Side-chain swaps in a nanobody against a DUF695 protein

A tryptophan in a loop of the target, a DUF695 domain-containing protein from Cytophagales, offers a binder both a broad aromatic face and a backbone available for hydrogen bonding. The nanobody examined here starts out using both. All structures and outcomes that follow are computed predictions, and none has been measured.

Target sequence: MNLERYPIKASADFQEFKFISIGPKGEIKKMVRFTEMPVADSVLRIYNLAFGDYSEEKENLIDDLIVSDNKDPQRILATVAEAVITFTNKRPGAFVFAQGNTPARARYYAMGVAANLPELEKMFDIWGTLDGNGWELFQRNRRYEALLAKRR

Starting nanobody, numbered sequentially along its chain: EVQLVESGGGVVQPGGSLRLSCAASGFLSRFIIVYWYRQAAGIERELIASIFLDGSTNYVDSVKGRFTISRDNSENTMYLQMNSLRAEDTGLYYCASLRLFVGSPNRGTIYWGQGTLVTVSS

The two are predicted to dock like this:
């Protein structure tokens, strides 16, 4: 990984990854959480990626609707990519699904994949969907609503 | 709303073949995986075959080597080629498809067809 990233702290089950964004707004607590999606009778293990601000006072709930900005999007996205790699190292063949709750969040995830693509392509097959009408192999400069990554 | 419509069921003798089709009302490529299930009378539905976006397939042991699943995204149709049919293959055959989408909560949803009857009898 050639991009600068924040140190991460993983939970014991490697499903929660915490780090601290540092910048003009001070220290902002960030979390990546992977939760298995409830898909009946599926042979697939698909995990939803949730990412955002968190606090211990709110029982570690992730606020994925607020975009707090320390002017560090590339560093944050490289850190999220590291969390995805670390999570899937323990789970060969796992799928990670990421969809933003807003168009800005969706663009944020696609930007993170594009910036980290040289490393991610070695380990993942990655698809995106533009409007829920079809999945295609990930391409740069597309406005995907959601992303799906399969660890090889 | 997504609609899946199966066809191709019928009566066939043991050792015979049938090809089932499942037509999707929208783009089949919207589904990350498509399935065939079967249900014998009085039994829960059984997953028998699946095919993922990249064309990779999975089969239960009882149908391996005899059944072949395929998908044609350009025709929005999924197929099940069934060869060397046996009496225990008799049942309703359902196609199903998994769609992922953001909602409240985020989830995968399985859409089901109505089923097509296959009867294997001498």
């Amino acid at each position: 990984m050639n991009l600068e990233r924040y140190p991460i702290k993983a939970s014991a089950d490697f499903q929660e990854f915490k780090f601290i964004s540092i910048g003009p707004k001070g220290e902002i607590k960030k979390m990546v959480r992977f939760t298995e999606m409830p898909v009946a009778d599926s042979v697939l293990r698909i995990y939803n990626l949730a990412f955002g601000d968190y606090s211990e006072e709110k029982e570690n709930l992730i606020d994925d609707l607020i975009v707090s900005d320390n002017k560090d999007p590339q560093r944050i996205l490289a850190t999220v990519a590291e969390a995805v790699i670390t999570f899937t190292n323990k789970r060969p063949g796992a799928f990670v699904f990421a969809q933003g709750n807003t168009p800005a969040r969706a663009r944020y995830y696609a930007m993170g994949v594009a910036a980290n693509l040289p490393e991610l392509e070695k380990m993942f097959d990655i698809w995106g969907t533009l409007d829920g009408n079809g999945w295609e192999l990930f391409q740069r400069n597309r406005r995907y609503e959601a992303l799906l990554a399969k660890r090889r | 709303e997504v609609q899946l419509v199966e066809s191709g069921g019928g009566v066939v003798q043991p050792g015979g073949s049938l090809r089932l089709s499942c037509a999707a009302s929208g783009f089949l490529s919207r589904f990350i995986i498509v399935y065939w299930y079967r249900q014998a009378a009085g039994i829960e539905r059984e997953l028998i075959a699946s095919i993922f976006l990249d064309g990779s397939t999975n089969y239960v042991d009882s149908v391996k080597g005899r059944f072949t699943i395929s998908r044609d995204n350009s025709e929005n149709t999924m197929y099940l080629q069934m060869n060397s049919l046996r009496a225990e293959d008799t049942g309703l055959y359902y196609c199903a498809s998994l769609r992922l989408f953001v909602g409240s909560p985020n989830r995968g949803t399985i859409y089901w067809g109505q089923g097509t009857l296959v009867t294997v009898s001498s």

The tryptophan is target W135. Beside it, the target's strands present I46, F95, F97, W127 and L148, and another loop supplies V39 and L44. Each step makes swaps in the parent sequence, the best nanobody so far, which is replaced only when a variant improves on it.

Step 1 makes three CDR3 swaps, R99G, L100Q and V102T. R99 hydrogen-bonds to the backbone of target G132, L100 rests on target I46 and F97, and V102 lies against target Q99, bonding to it through its own backbone. The set is predicted to be severely damaging. No reliable pose emerges; a polar glutamine on a hydrophobic patch is a plausible cause, though not an isolated one.

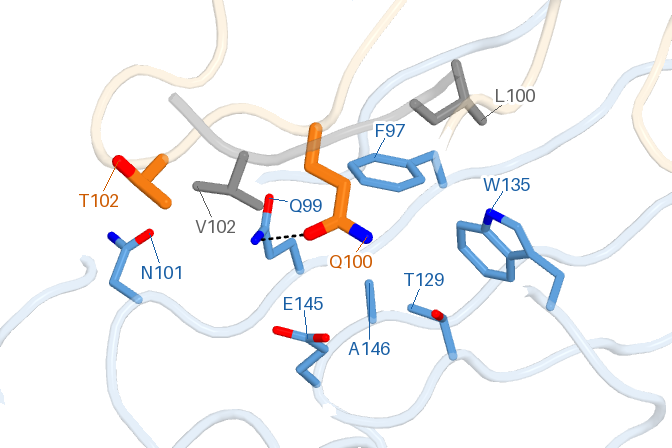
L100Q and V102T near target F97, Q99 and W135, with old side chains gray, new ones orange and target residues blue. Only one of the repeated predictions is pictured each time, with dashes for its possible hydrogen bonds; the text follows the consensus of the predictions, so the two can differ.

Step 2 enlarges two CDR2 residues through F52W and L53Y. F52 contacts target L44, F95 and W127, while L53 meets target W127 and W135. The variant is a far poorer predicted binder. It cannot be placed with confidence, perhaps because the larger rings lack room.

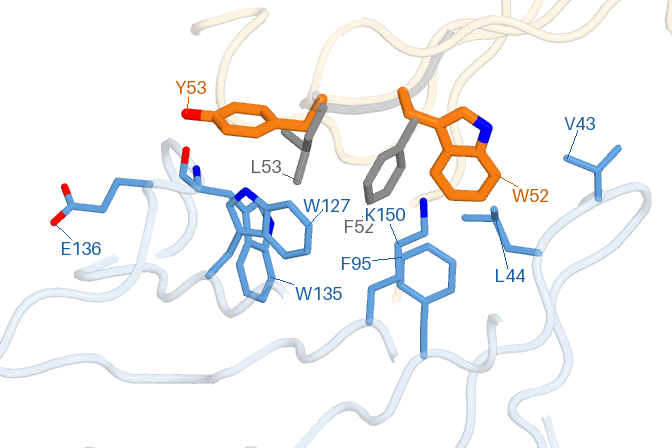
F52W and L53Y, laid onto the earlier pose, near target L44, F95, W127 and W135.

Step 3 combines R30T, L53R and R107T. R30 lies against target N133, L53 against the two target tryptophans, and R107 grazes target M37. These swaps are predicted to destabilize the complex greatly. Without a dependable pose the cause is uncertain, but a charge may be a poor substitute for leucine's compact hydrophobic surface.

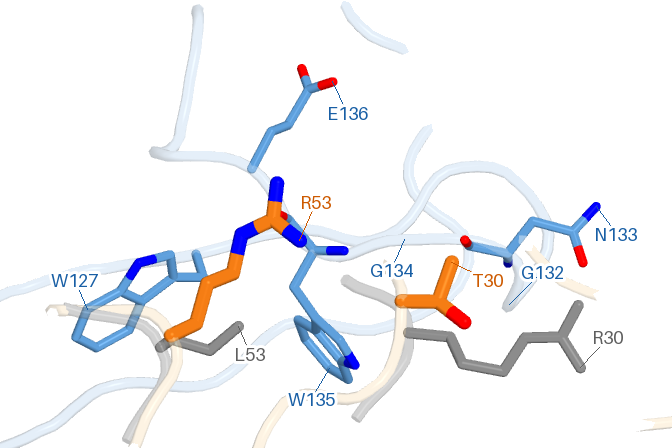
R30T and L53R, laid onto the earlier pose, near target W127, N133 and W135.

Step 4 pairs V102T with R107L, altering the valine on target Q99 and the arginine at the edge of target M37. The pair is predicted to be tolerated, with no gain, and is not kept. T102 only brushes target Q99 and E145, and L107 remains marginal, suggesting that the valine's close contact is dispensable here.

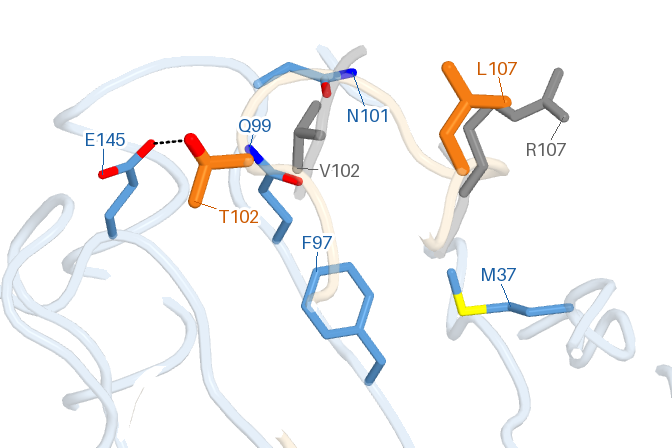
V102T and R107L beside target M37, Q99 and E145.

Step 5 introduces R30Y, I32T and I110V. R30 contacts target N133, I32 sits on target W135 and L148, and I110 skims target V39 and A40. The result is a poorer predicted binder. Y30 spreads over target G132 to G134 and gains a hydrogen bond, but T32 keeps only target W135, V110 has no stable partner, and binder L100 leaves target I46. Lost hydrophobic packing may outweigh the gain at the loop.

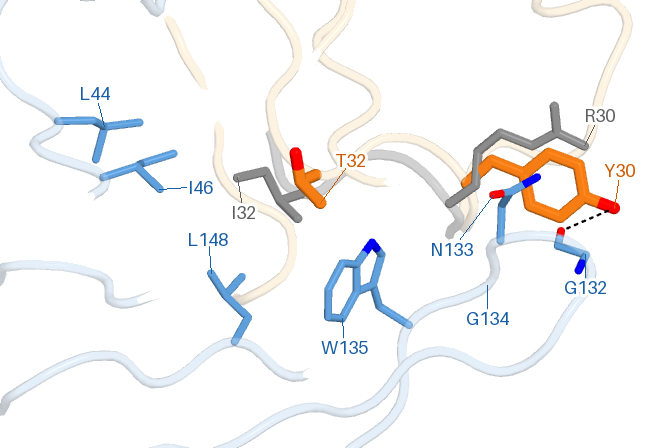
R30Y and I32T among target G132, N133, W135 and L148.

Step 6 is the single CDR1 swap S29W, at a serine whose backbone hydrogen-bonds to that of target W135. It is predicted to be damaging. No trustworthy pose results, and a reasonable inference is that the bulky indole hinders the close approach of the two backbones.

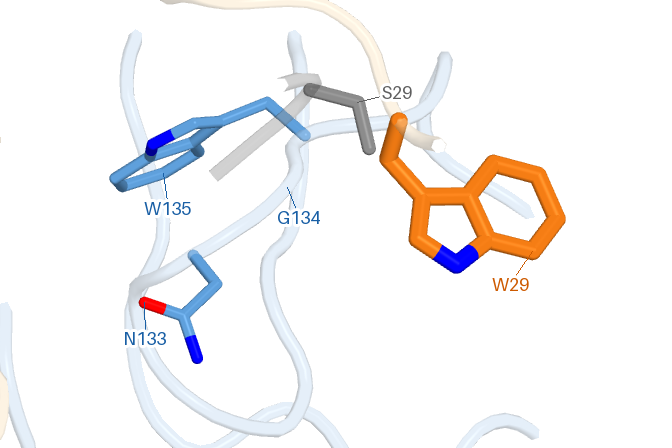
S29W beside target N133, G134 and W135.

Step 7 makes L98N and G108T in CDR3, where L98 rests on target V39 and G108 lightly touches target M37 and P38. The swaps are predicted to be tolerated, and the parent sequence stands. T108 bonds to the backbone of target P38, and binder Y35 and S50 reach target A40 and D41. However, N98 only grazes target V39 and binder L100 loses target I46, so gains and losses may cancel.

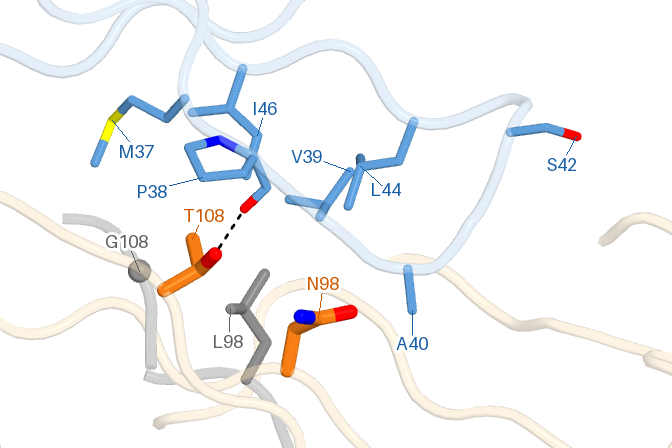
L98N and G108T near target M37, P38, V39 and A40.

Step 8 joins F27R in CDR1 to R107K in CDR3. The old residues make only glancing contact with target N133 and M37, respectively. The pair is predicted to stabilize the complex, and both swaps enter the parent sequence. R27 and K107 now settle against those same partners. Arginine may suit the polar loop, and lysine's hydrocarbon stem the methionine, but their contributions cannot be separated.

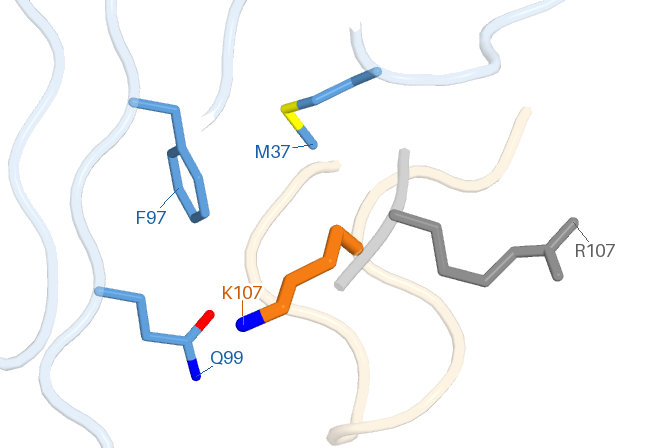
R107K with target M37, F97 and Q99.

Step 9 is N106P alone. This CDR3 asparagine initially bonds to target N48 but has no persistent contact in the current parent sequence. The variant is a far better predicted binder and is carried forward. P106 nestles against target N48, F97 and Q99, while binder L47 and I110 gain contact with target V43 and D41. The proline ring probably supplies nonpolar packing while restricting the loop to a suitable shape.

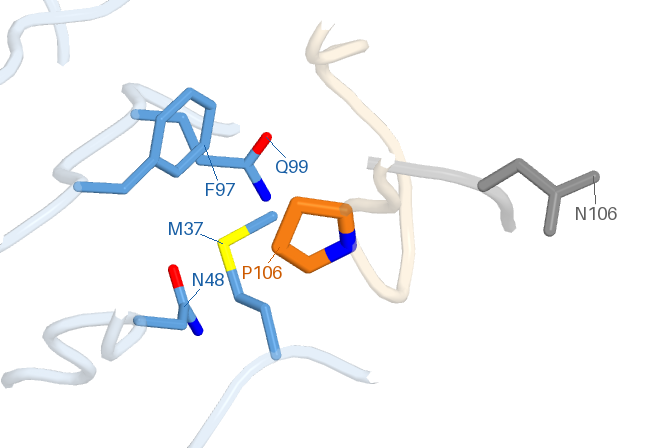
N106P near target N48, F97 and Q99, with the old binder laid onto the new pose.

Step 10, P105G, changes the neighbouring proline, which has no regular partner on the target. It is predicted to destabilize the complex severely. G105 scarcely reaches target Q99, binder V102 and P106 lose their packing on that glutamine, and binder L47 leaves target V43. P105 thus appears to hold its neighbours in place, as flexible glycine cannot.

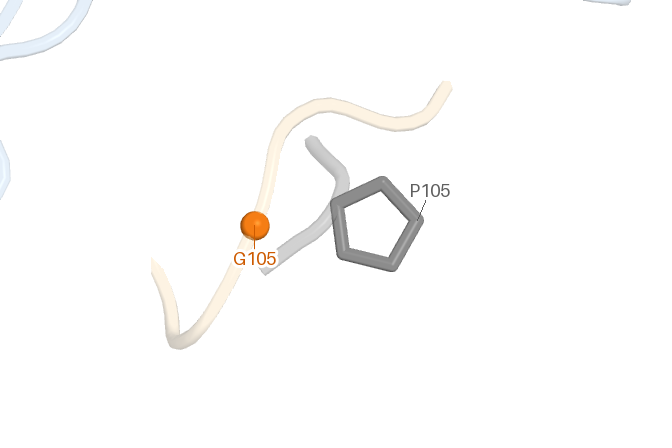
P105G, with no target residue near enough to be drawn.

Step 11 combines R30Q, F52E and R99K. In the parent sequence, R30 now only skims target G134 and W135, F52 contacts target F95, W127 and K150, and R99 grazes target G132. The combination is predicted to be advantageous, and all three swaps are kept. E52 forms a salt bridge with target K150 and lies against target L44, while Q30 rests on target N133 and K99 hydrogen-bonds to it. Binder I32 also gains target I46. Better polar pairing around the hydrophobic patch is a likely reason, though no single swap can claim it.

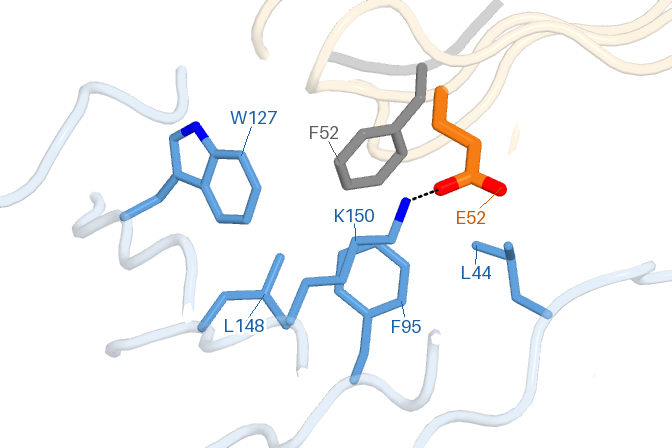
F52E among target L44, F95, W127 and K150.

Step 12 makes S29Y, K99F and V102L. S29 holds the backbone bond to target W135, K99 bonds to target N133, and V102 contacts target Q99 and E145. This is a much poorer predicted binder. Although L102 touches more of the target, Y29 and F99 lose those hydrogen bonds, and binder I32 leaves target L44 and I46. The aromatic side chains may displace the binder from the tryptophan's loop.

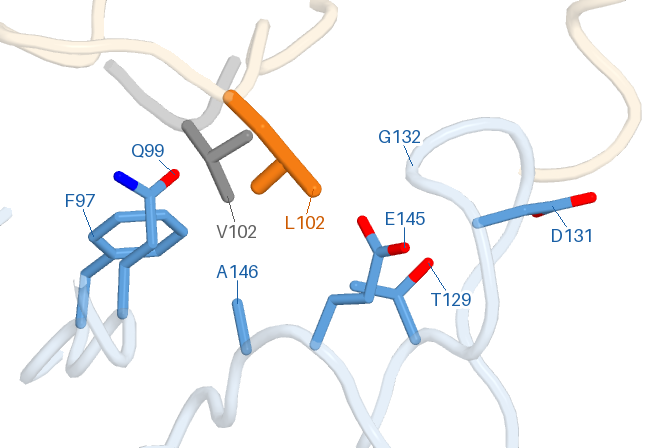
V102L among target F97, Q99, T129, G132 and E145.

Step 13 introduces I32F, K99S and P106T. I32 spans target L44, I46, W135 and L148, K99 bonds to target N133, and P106 covers target N48, F97 and Q99. The set is predicted to be highly damaging. F32 trades target W135 for F95, while S99 and T106 retain only faint contacts. Given step 9, removing the proline probably accounts for part of the loss.

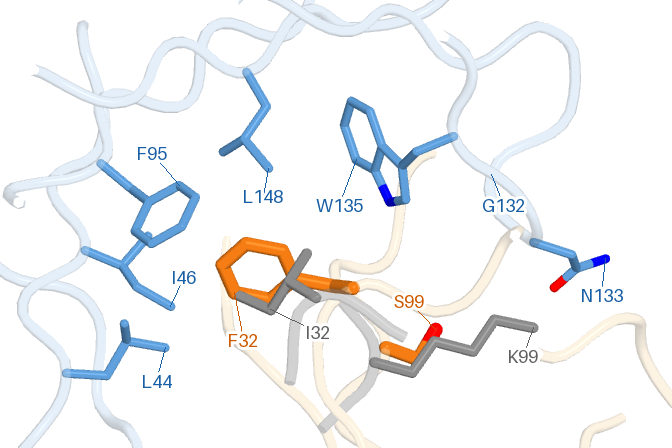
I32F and K99S near target L44, F95, N133 and W135.

Step 14 comprises S29A, D54E and G103M. The backbones of S29 and G103 bond to target W135 and Q99, respectively. D54 lies on target W127 and forms a salt bridge with target K150, close to the like-charged target D125. The swaps are predicted to destabilize the complex. Both hydrogen bonds and the salt bridge survive, and although E54 loses packing on target K150, the contacts do not clearly explain the result.

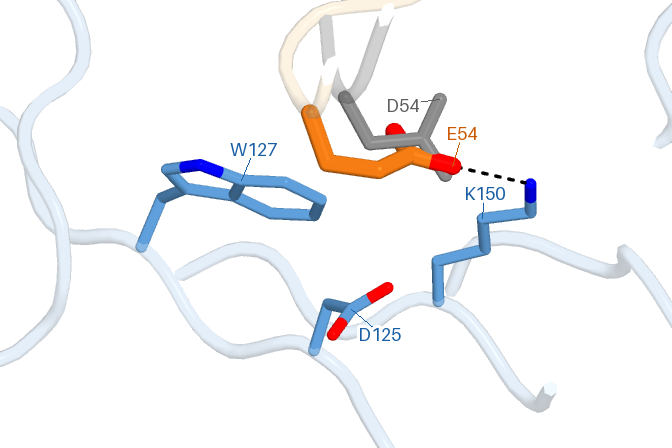
D54E beside target D125, W127 and K150.

Step 15 replaces three basic residues through R27N, K99S and K107M. R27 and K107 by now only brush target N133 and M37, while K99 bonds to target N133. The variant is a poorer predicted binder. N27 and S99 find no lasting partner, M107 stays peripheral, and binder Q30 and I32 lose packing. Serine is probably too short to replace the lysine's bond, though the lost charges may also matter.

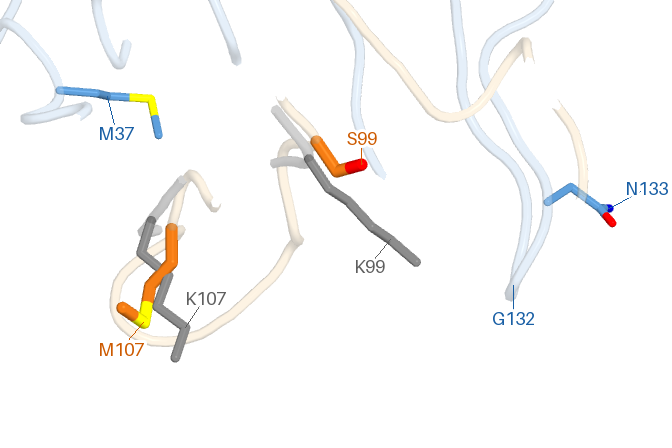
K99S and K107M near target M37, G132 and N133.

Step 16 pairs L53E with L98Y. L53 sits on target W127 and W135, and L98 on target V39. The pair is predicted to destabilize the complex greatly, leaving no credible pose. Together with the tyrosine and arginine variants, this suggests that position 53 prefers an aliphatic side chain, although it is never changed alone.

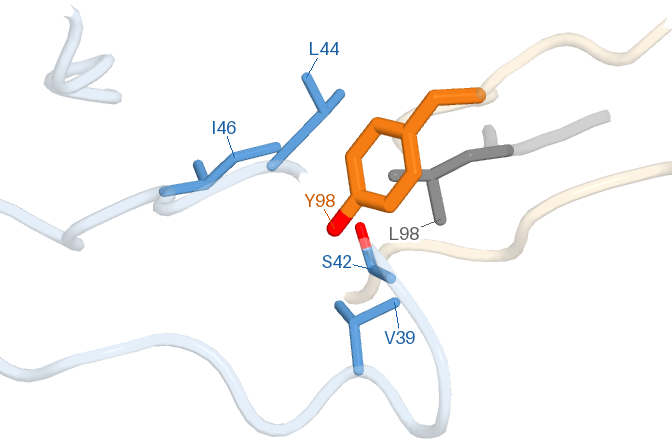
L98Y near target V39, S42, L44 and I46.

The best design overall is that of step 11, carrying F27R, R30Q, F52E, R99K, N106P and R107K. It is a far better predicted binder than the starting nanobody, and its interface is modelled with confidence.

Final sequence: EVQLVESGGGVVQPGGSLRLSCAASGRLSQFIIVYWYRQAAGIERELIASIELDGSTNYVDSVKGRFTISRDNSENTMYLQMNSLRAEDTGLYYCASLKLFVGSPPKGTIYWGQGTLVTVSS

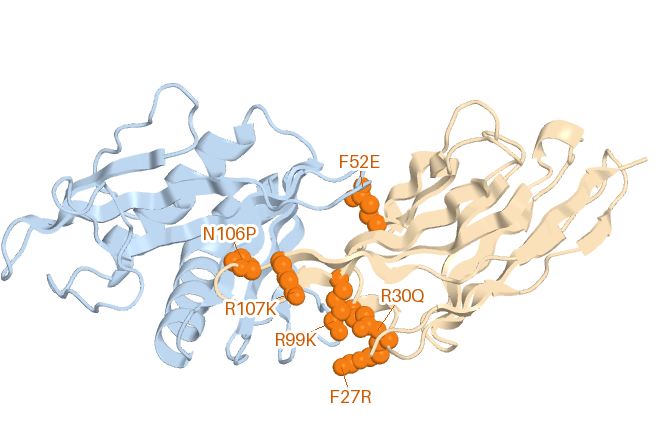
The final complex, with the target pale blue, the binder pale orange and side chains that differ from the start as orange spheres.

For this target, the predictions favor aliphatic side chains over the hydrophobic patch: binder I32 on target L44, I46, W135 and L148, L53 on the two target tryptophans, and L100 on target I46 and F97, flanked by binder I33 and L98. The clearest evidence, from single swaps, favors prolines at binder positions 105 and 106, the first apparently shaping CDR3 and the second packing against the target.

Around this core, the predictions favor a small residue at binder position 29 for backbone pairing with target W135, acidic residues at 52 and 54 facing target K150, and long polar side chains at 30 and 99 to reach target N133. They disfavor aromatic bulk at binder position 29 and glycine at 105. Less certainly, since these swaps come in groups, they also disfavor charged or aromatic residues at 53, polar residues at 32 and 100, and a shortened side chain at 99.